# Substitutions in a minibinder against a DUF5655 domain

The target is a DUF5655 domain-containing protein from Desulfovibrio.

Target sequence: MNNSQQEFEAFLQAWEEDQLKLKPYCLKLYETLKQNQQIIFDYKARPNVSYSLRASFTQAKGKFSSRPLFVLLDIIDDEPESRWLSVCFYADMINDQDELGDFVPKGLLGEDALCFNLDEENANLLEYVVKRLNEAINNAK

Starting minibinder: GKEEAEAAVKKLKRTTINYMINYFGENPEPDPKIVTAIYEHLKKLINEALDKIDEAGEEVNTEEFKLIVPQLLADREFIDKQLEELAKQ

All structures and outcomes here are computational predictions of the binding interface, not measurements.

## 1. K11Y/G25W

With K11Y/G25W, predicted binding is weaker than for the starting design, the first incumbent. In binder helix 1, Tyr11 keeps the lysine's packing on target Asp102 and hydrogen-bonds to the target backbone at Phe103. Trp25 covers target Arg46 and Val49, where glycine made little contact. Binder Thr15 loses target Val104, but the contacts do not clearly explain the decline.

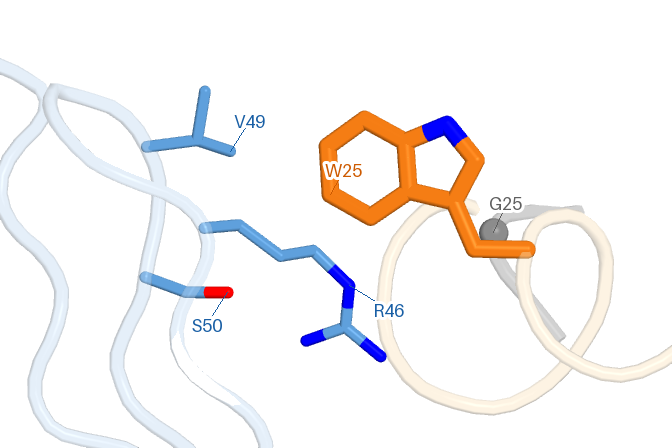
G25W beside target Arg46, Val49 and Ser50, with the old side chain gray, the new one orange and target residues blue. Each close-up shows one of several predicted models, with close polar atoms joined by dashes; the discussion ignores those that don't recur across predictions.

## 2. Y19F/I38Y

Y19F/I38Y is predicted to impair binding severely. Phe19 in helix 1 still lies against target Val104 and Gly107, but lacks the hydroxyl that bonded to the backbone of target Pro105. In helix 2, Tyr38 makes no lasting contact where isoleucine grazed the target. The missing hydrogen bond is a plausible cause, though it is not isolated.

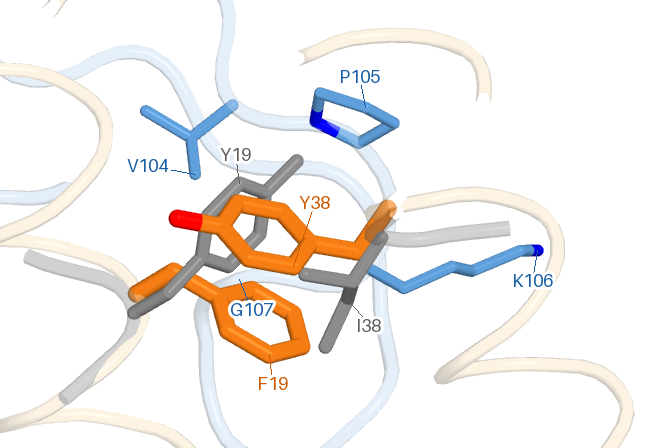
Y19F/I38Y with target Val104, Pro105, Lys106 and Gly107.

## 3. I21K/A37Q

The I21K/A37Q candidate ranks lower. Lys21 in helix 1 retains contact with target Ser50 and adds a salt bridge to target Asp74, while Gln37 in helix 2 reaches further onto target Lys106 than alanine did. Binder Asn22 loses its hydrogen bond to Asp74, so the lysine may be displacing an existing partner.

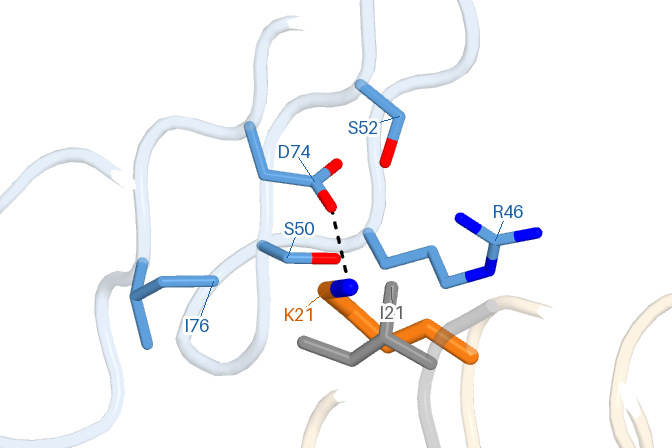
I21K near target Ser50, Asp74 and Ile76.

## 4. I21V/Y23N

I21V/Y23N is predicted to be tolerated, with no clear gain, and the incumbent stays. Valine preserves the packing on target Ser50. Asn23 in helix 1 trades tyrosine's packing on target Gly110 for hydrogen bonds to the backbone of that loop. These may offset losses elsewhere, including the bond from binder Asn22 to target Asp74.

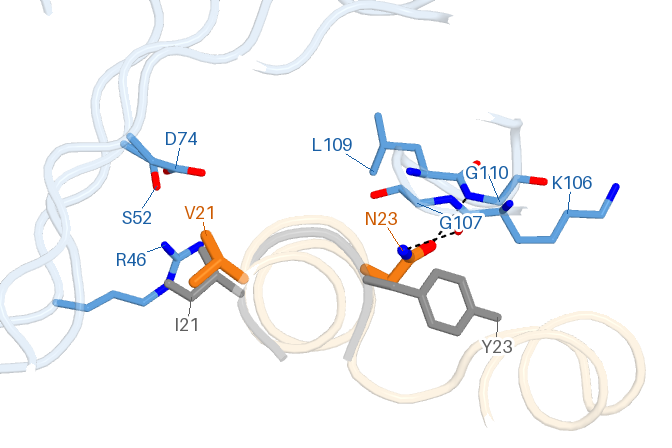
Y23N/I21V with target Asp74, Lys106, Gly107 and Gly110.

## 5. Y19H/E26H

Predicted binding is much weaker with Y19H/E26H. Binder Glu26, in helix 1, formed salt bridges with target Lys44, Arg46 and Arg54; the largely neutral histidine replaces them with a hydrogen bond to Arg54. His19 keeps the bond to target Pro105 but no longer covers target Gly107. Lost charge pairing and reduced packing could both contribute.

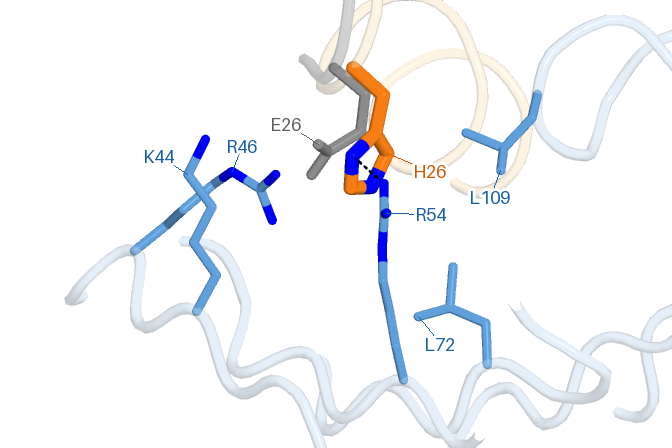
E26H among target Lys44, Arg46, Arg54 and Leu109.

## 6. K11D/Y23M

K11D/Y23M ranks below the incumbent. Met23 keeps tyrosine's contact with target Gly110 and adds target Leu109. Asp11, however, places a negative charge beside target Asp102, where lysine had packed, making repulsion the likelier explanation.

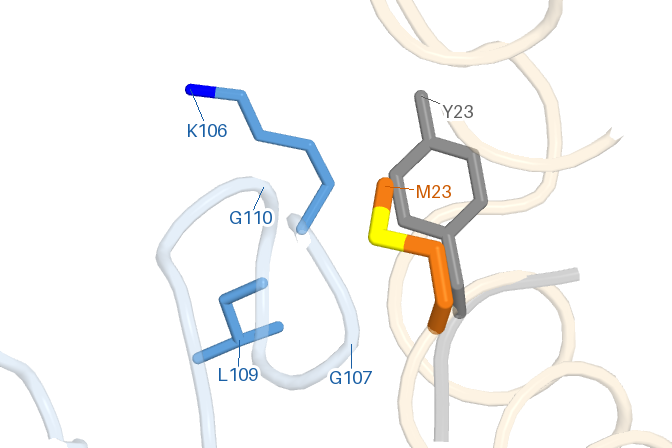
Y23M against target Leu109 and Gly110.

## 7. K10R/E26R

K10R/E26R is predicted to be highly damaging. Arg26 brings positive charge close to target Arg46 and Arg54, presumably turning glutamate's attraction into repulsion. Earlier in helix 1, Arg10 only brushes target Asp119, with which lysine formed a salt bridge.

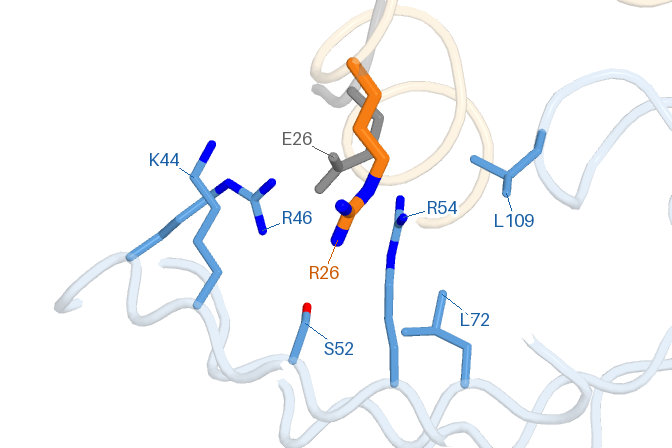
E26R facing target Lys44, Arg46 and Arg54.

## 8. K13E/R14S

Predicted binding weakens with K13E/R14S, both in helix 1. Glu13 gives up lysine's salt bridge to target Glu79, as expected for a charge reversal. Ser14 still contacts target Trp84 and Asn117, but appears too short to reach target Asp119, arginine's charged partner. Either loss on this acidic part of the target may matter.

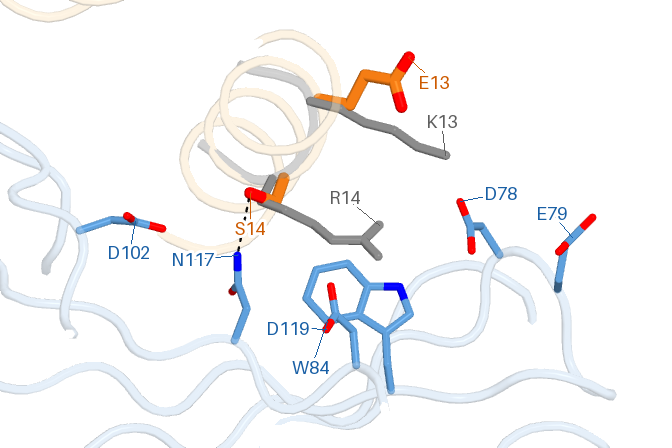
R14S/K13E near target Glu79, Trp84, Asn117 and Asp119.

## 9. K10M/E26I

The K10M/E26I candidate ranks far lower. Ile26 retains packing on target Leu109 but cannot pair with the nearby basic residues, and Met10 loses the salt bridge to target Asp119. Hydrophobic contact at binder position 26 seems a poor replacement for negative charge.

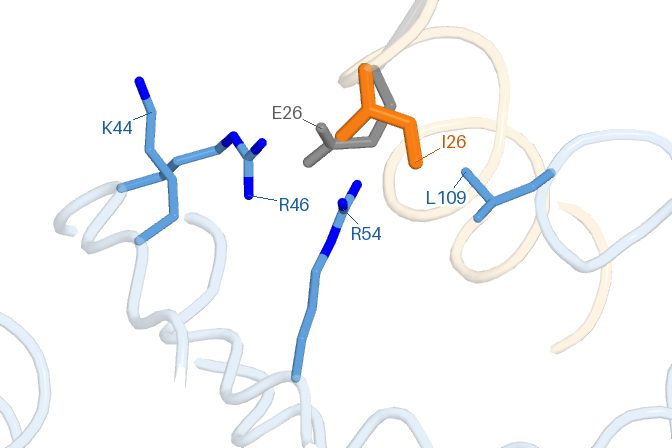
E26I beside target Arg46, Arg54 and Leu109.

## 10. Y19F/I38K

Y19F/I38K ranks far below the incumbent. The complex cannot be modelled with confidence, so the new contacts are unknown. Lys38 might be repelled by target Lys106, but the similar outcome of candidate 2 points toward the shared loss of binder Tyr19.

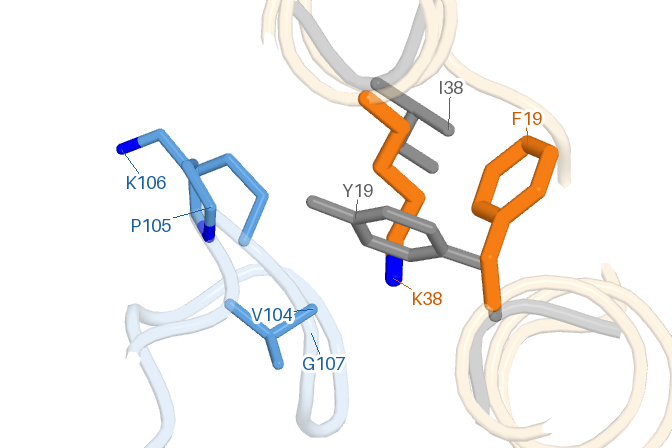
Y19F/I38K with target Val104, Pro105, Lys106 and Gly107.

## 11. K10V/N18D

K10V/N18D is predicted to impair binding sharply. Binder Asn18, in helix 1, hydrogen-bonded to target Ser86 and rested on target Cys115. Aspartate loses both and sits near the like-charged target Asp74, which also loses its bond to binder Asn22. Val10 exchanges a salt bridge for packing on target Trp84. An acid at position 18 probably disturbs this polar network.

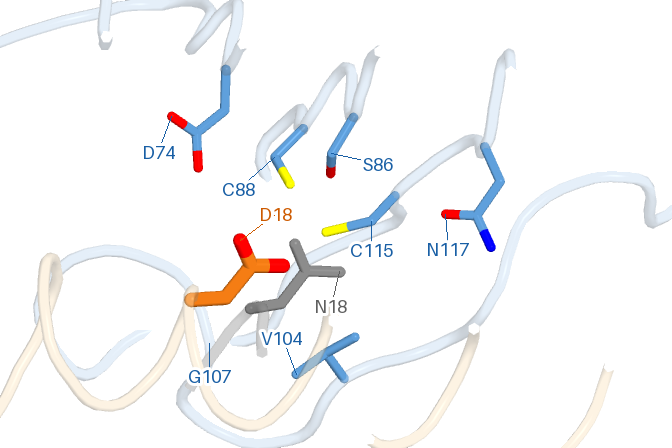
N18D near target Asp74, Ser86 and Cys115.

## 12. K10R/Y19H

For K10R/Y19H, predicted binding is much weaker. Arg10 maintains the salt bridge to target Asp119 this time. His19 touches only target Val104, losing Pro105 and Gly107, and neighboring helix 1 residues also shed contacts. This suggests that tyrosine's reach helps seat the helix.

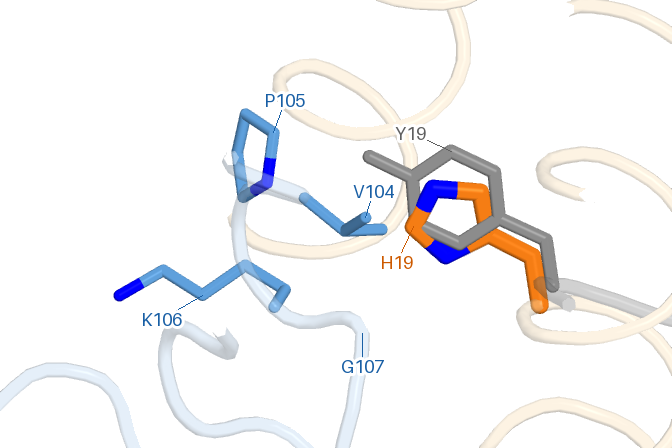
Y19H with target Val104, Pro105 and Gly107.

## 13. K10S/K13R

K10S/K13R leaves the ranking essentially unchanged and is not carried forward. Ser10 loses target Asp119, while Arg13 pairs with target Asp78 as well as Glu79, and binder Arg14 gains a salt bridge to target Asp102. The Lys10 bridge thus appears dispensable, at least when other charge pairs form.

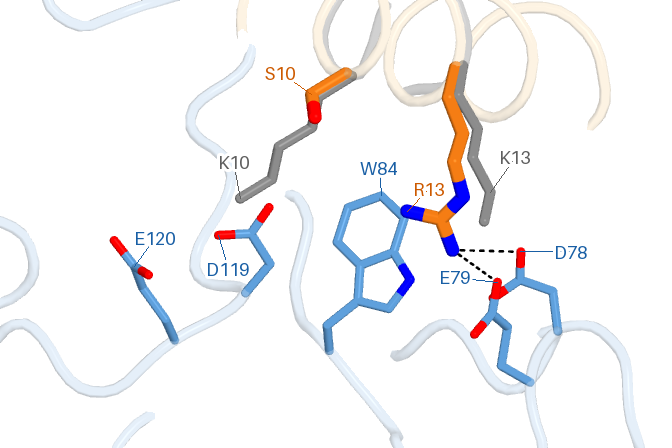
K13R/K10S near target Asp78, Glu79 and Asp119.

## 14. R14M/N18H

R14M/N18H is predicted to be damaging. Met14 keeps target Trp84 but loses Asn117 and Asp119. His18 leaves target Ser86 and Cys115 for Cys88 and a backbone hydrogen bond at Gly107. The new contacts apparently do not repay the lost polar ones.

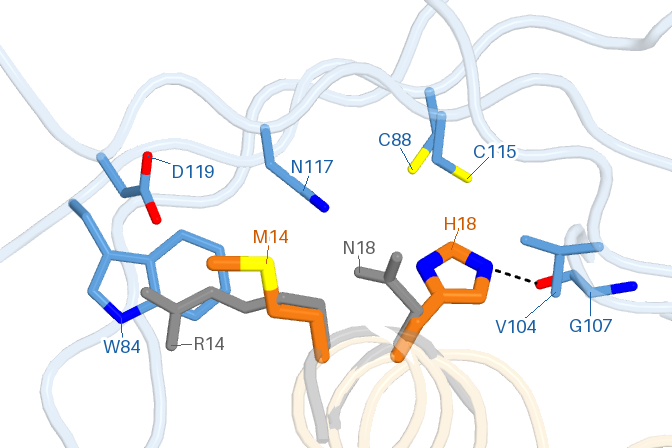
N18H/R14M with target Trp84, Cys88, Gly107 and Asp119.

## 15. Y19I/I21S

Y19I/I21S ranks much lower. Ile19 holds only target Val104, lacking the ring and hydroxyl that reached the adjoining loop. Ser21 gives up packing on target Ser50 and bonds to target Asp74, which again loses binder Asn22. Every candidate lacking Tyr19 has fallen steeply, which implicates that position.

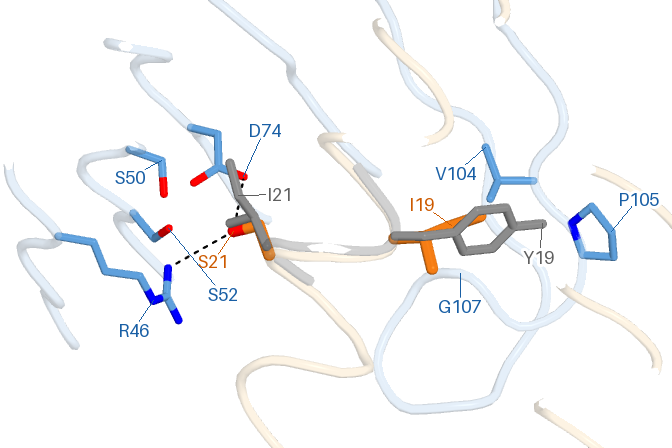
I21S/Y19I with target Ser50, Asp74, Val104 and Pro105.

## 16. G25Y/A37E

G25Y/A37E is predicted to improve binding and becomes the incumbent. Tyr25 lies against target Arg46, and Glu37 against target Lys106, where glycine and alanine hardly made contact. Aromatic rings suit arginine's flat surface, and glutamate complements lysine, although no salt bridge is seen there. Larger residues at both positions also appeared in lower-ranked candidates 1 and 3, so added contact alone is not enough, and neither substitution can take sole credit.

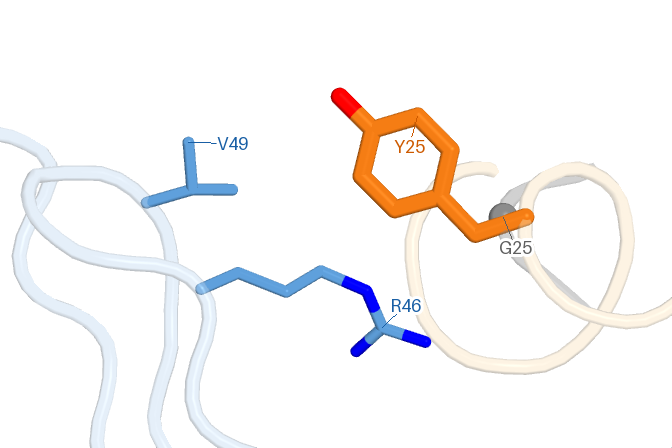
G25Y beside target Arg46 and Val49.

## 17. I21T/E26D

Against the new incumbent, I21T/E26D gives weaker predicted binding. The shorter Asp26 forms salt bridges with target Lys44 and Arg54 but loses Arg46 and Leu109. Thr21 leaves target Ser50 and bonds to target Asp74, whose bond to binder Asn22 disappears. The decline is milder than in the other candidates altering Glu26, consistent with a benefit from keeping the charge.

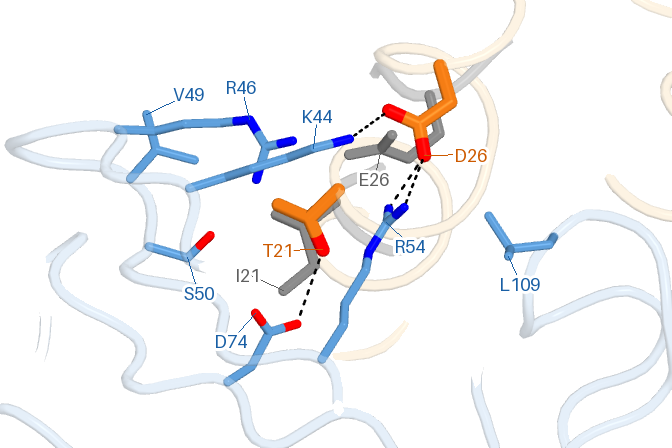
E26D/I21T with target Lys44, Arg46, Arg54 and Asp74.

## 18. R14H/I17S

R14H/I17S is predicted to be advantageous and replaces the incumbent. His14 preserves packing on target Trp84 and Asn117 and swaps the salt bridge to target Asp119 for a hydrogen bond, a link that serine and methionine both lacked. Ser17 in helix 1 keeps Trp84 but releases target Ile76, which binder Ile21 now contacts. The smaller side chains may let the helix settle better, though their contributions cannot be separated.

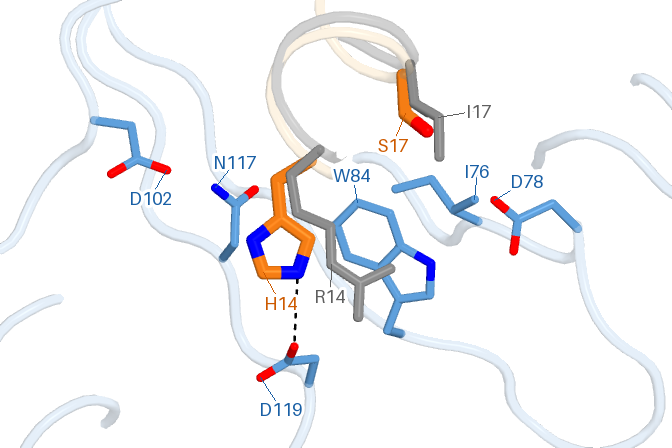
R14H/I17S near target Ile76, Trp84, Asn117 and Asp119.

## Final design

The best design carries R14H/I17S/G25Y/A37E. It ranks far above the start, and its interface is predicted with confidence.

Final sequence: GKEEAEAAVKKLKHTTSNYMINYFYENPEPDPKIVTEIYEHLKKLINEALDKIDEAGEEVNTEEFKLIVPQLLADREFIDKQLEELAKQ

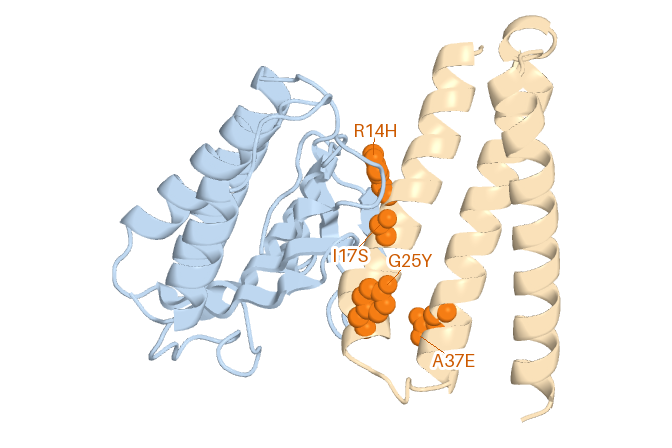
The final complex, with the target pale blue, the binder pale orange and side chains that differ from the start as orange spheres.

## What the predictions favor

Binder helix 1 carries most of the interface. Since substitutions came in pairs, preferences at single positions are inferences. The clearest are for Tyr19, whose ring and hydroxyl engage target Val104, Pro105 and Gly107, and Glu26, whose charge and length suit target Arg46, Arg54 and Leu109.

The predictions also favor neutral amides at binder positions 18 and 22, bonding to target Ser86 and Asp74, and a nonpolar side chain at 21. Position 14 does best with a residue that packs on target Trp84 while making a polar link to Asp119, with histidine alongside a small Ser17 ranking highest. Tyr25 and helix 2's Glu37 together extend the contact onto target Arg46 and Lys106. A basic residue suits position 13, while 10 and 23 appear more permissive.

They disfavor replacing Tyr19, removing or reversing the charge at 26, and placing acids at binder positions 11, 13 or 18, near the target's own carboxylates. Polar residues at 21 that compete for target Asp74 are also best avoided.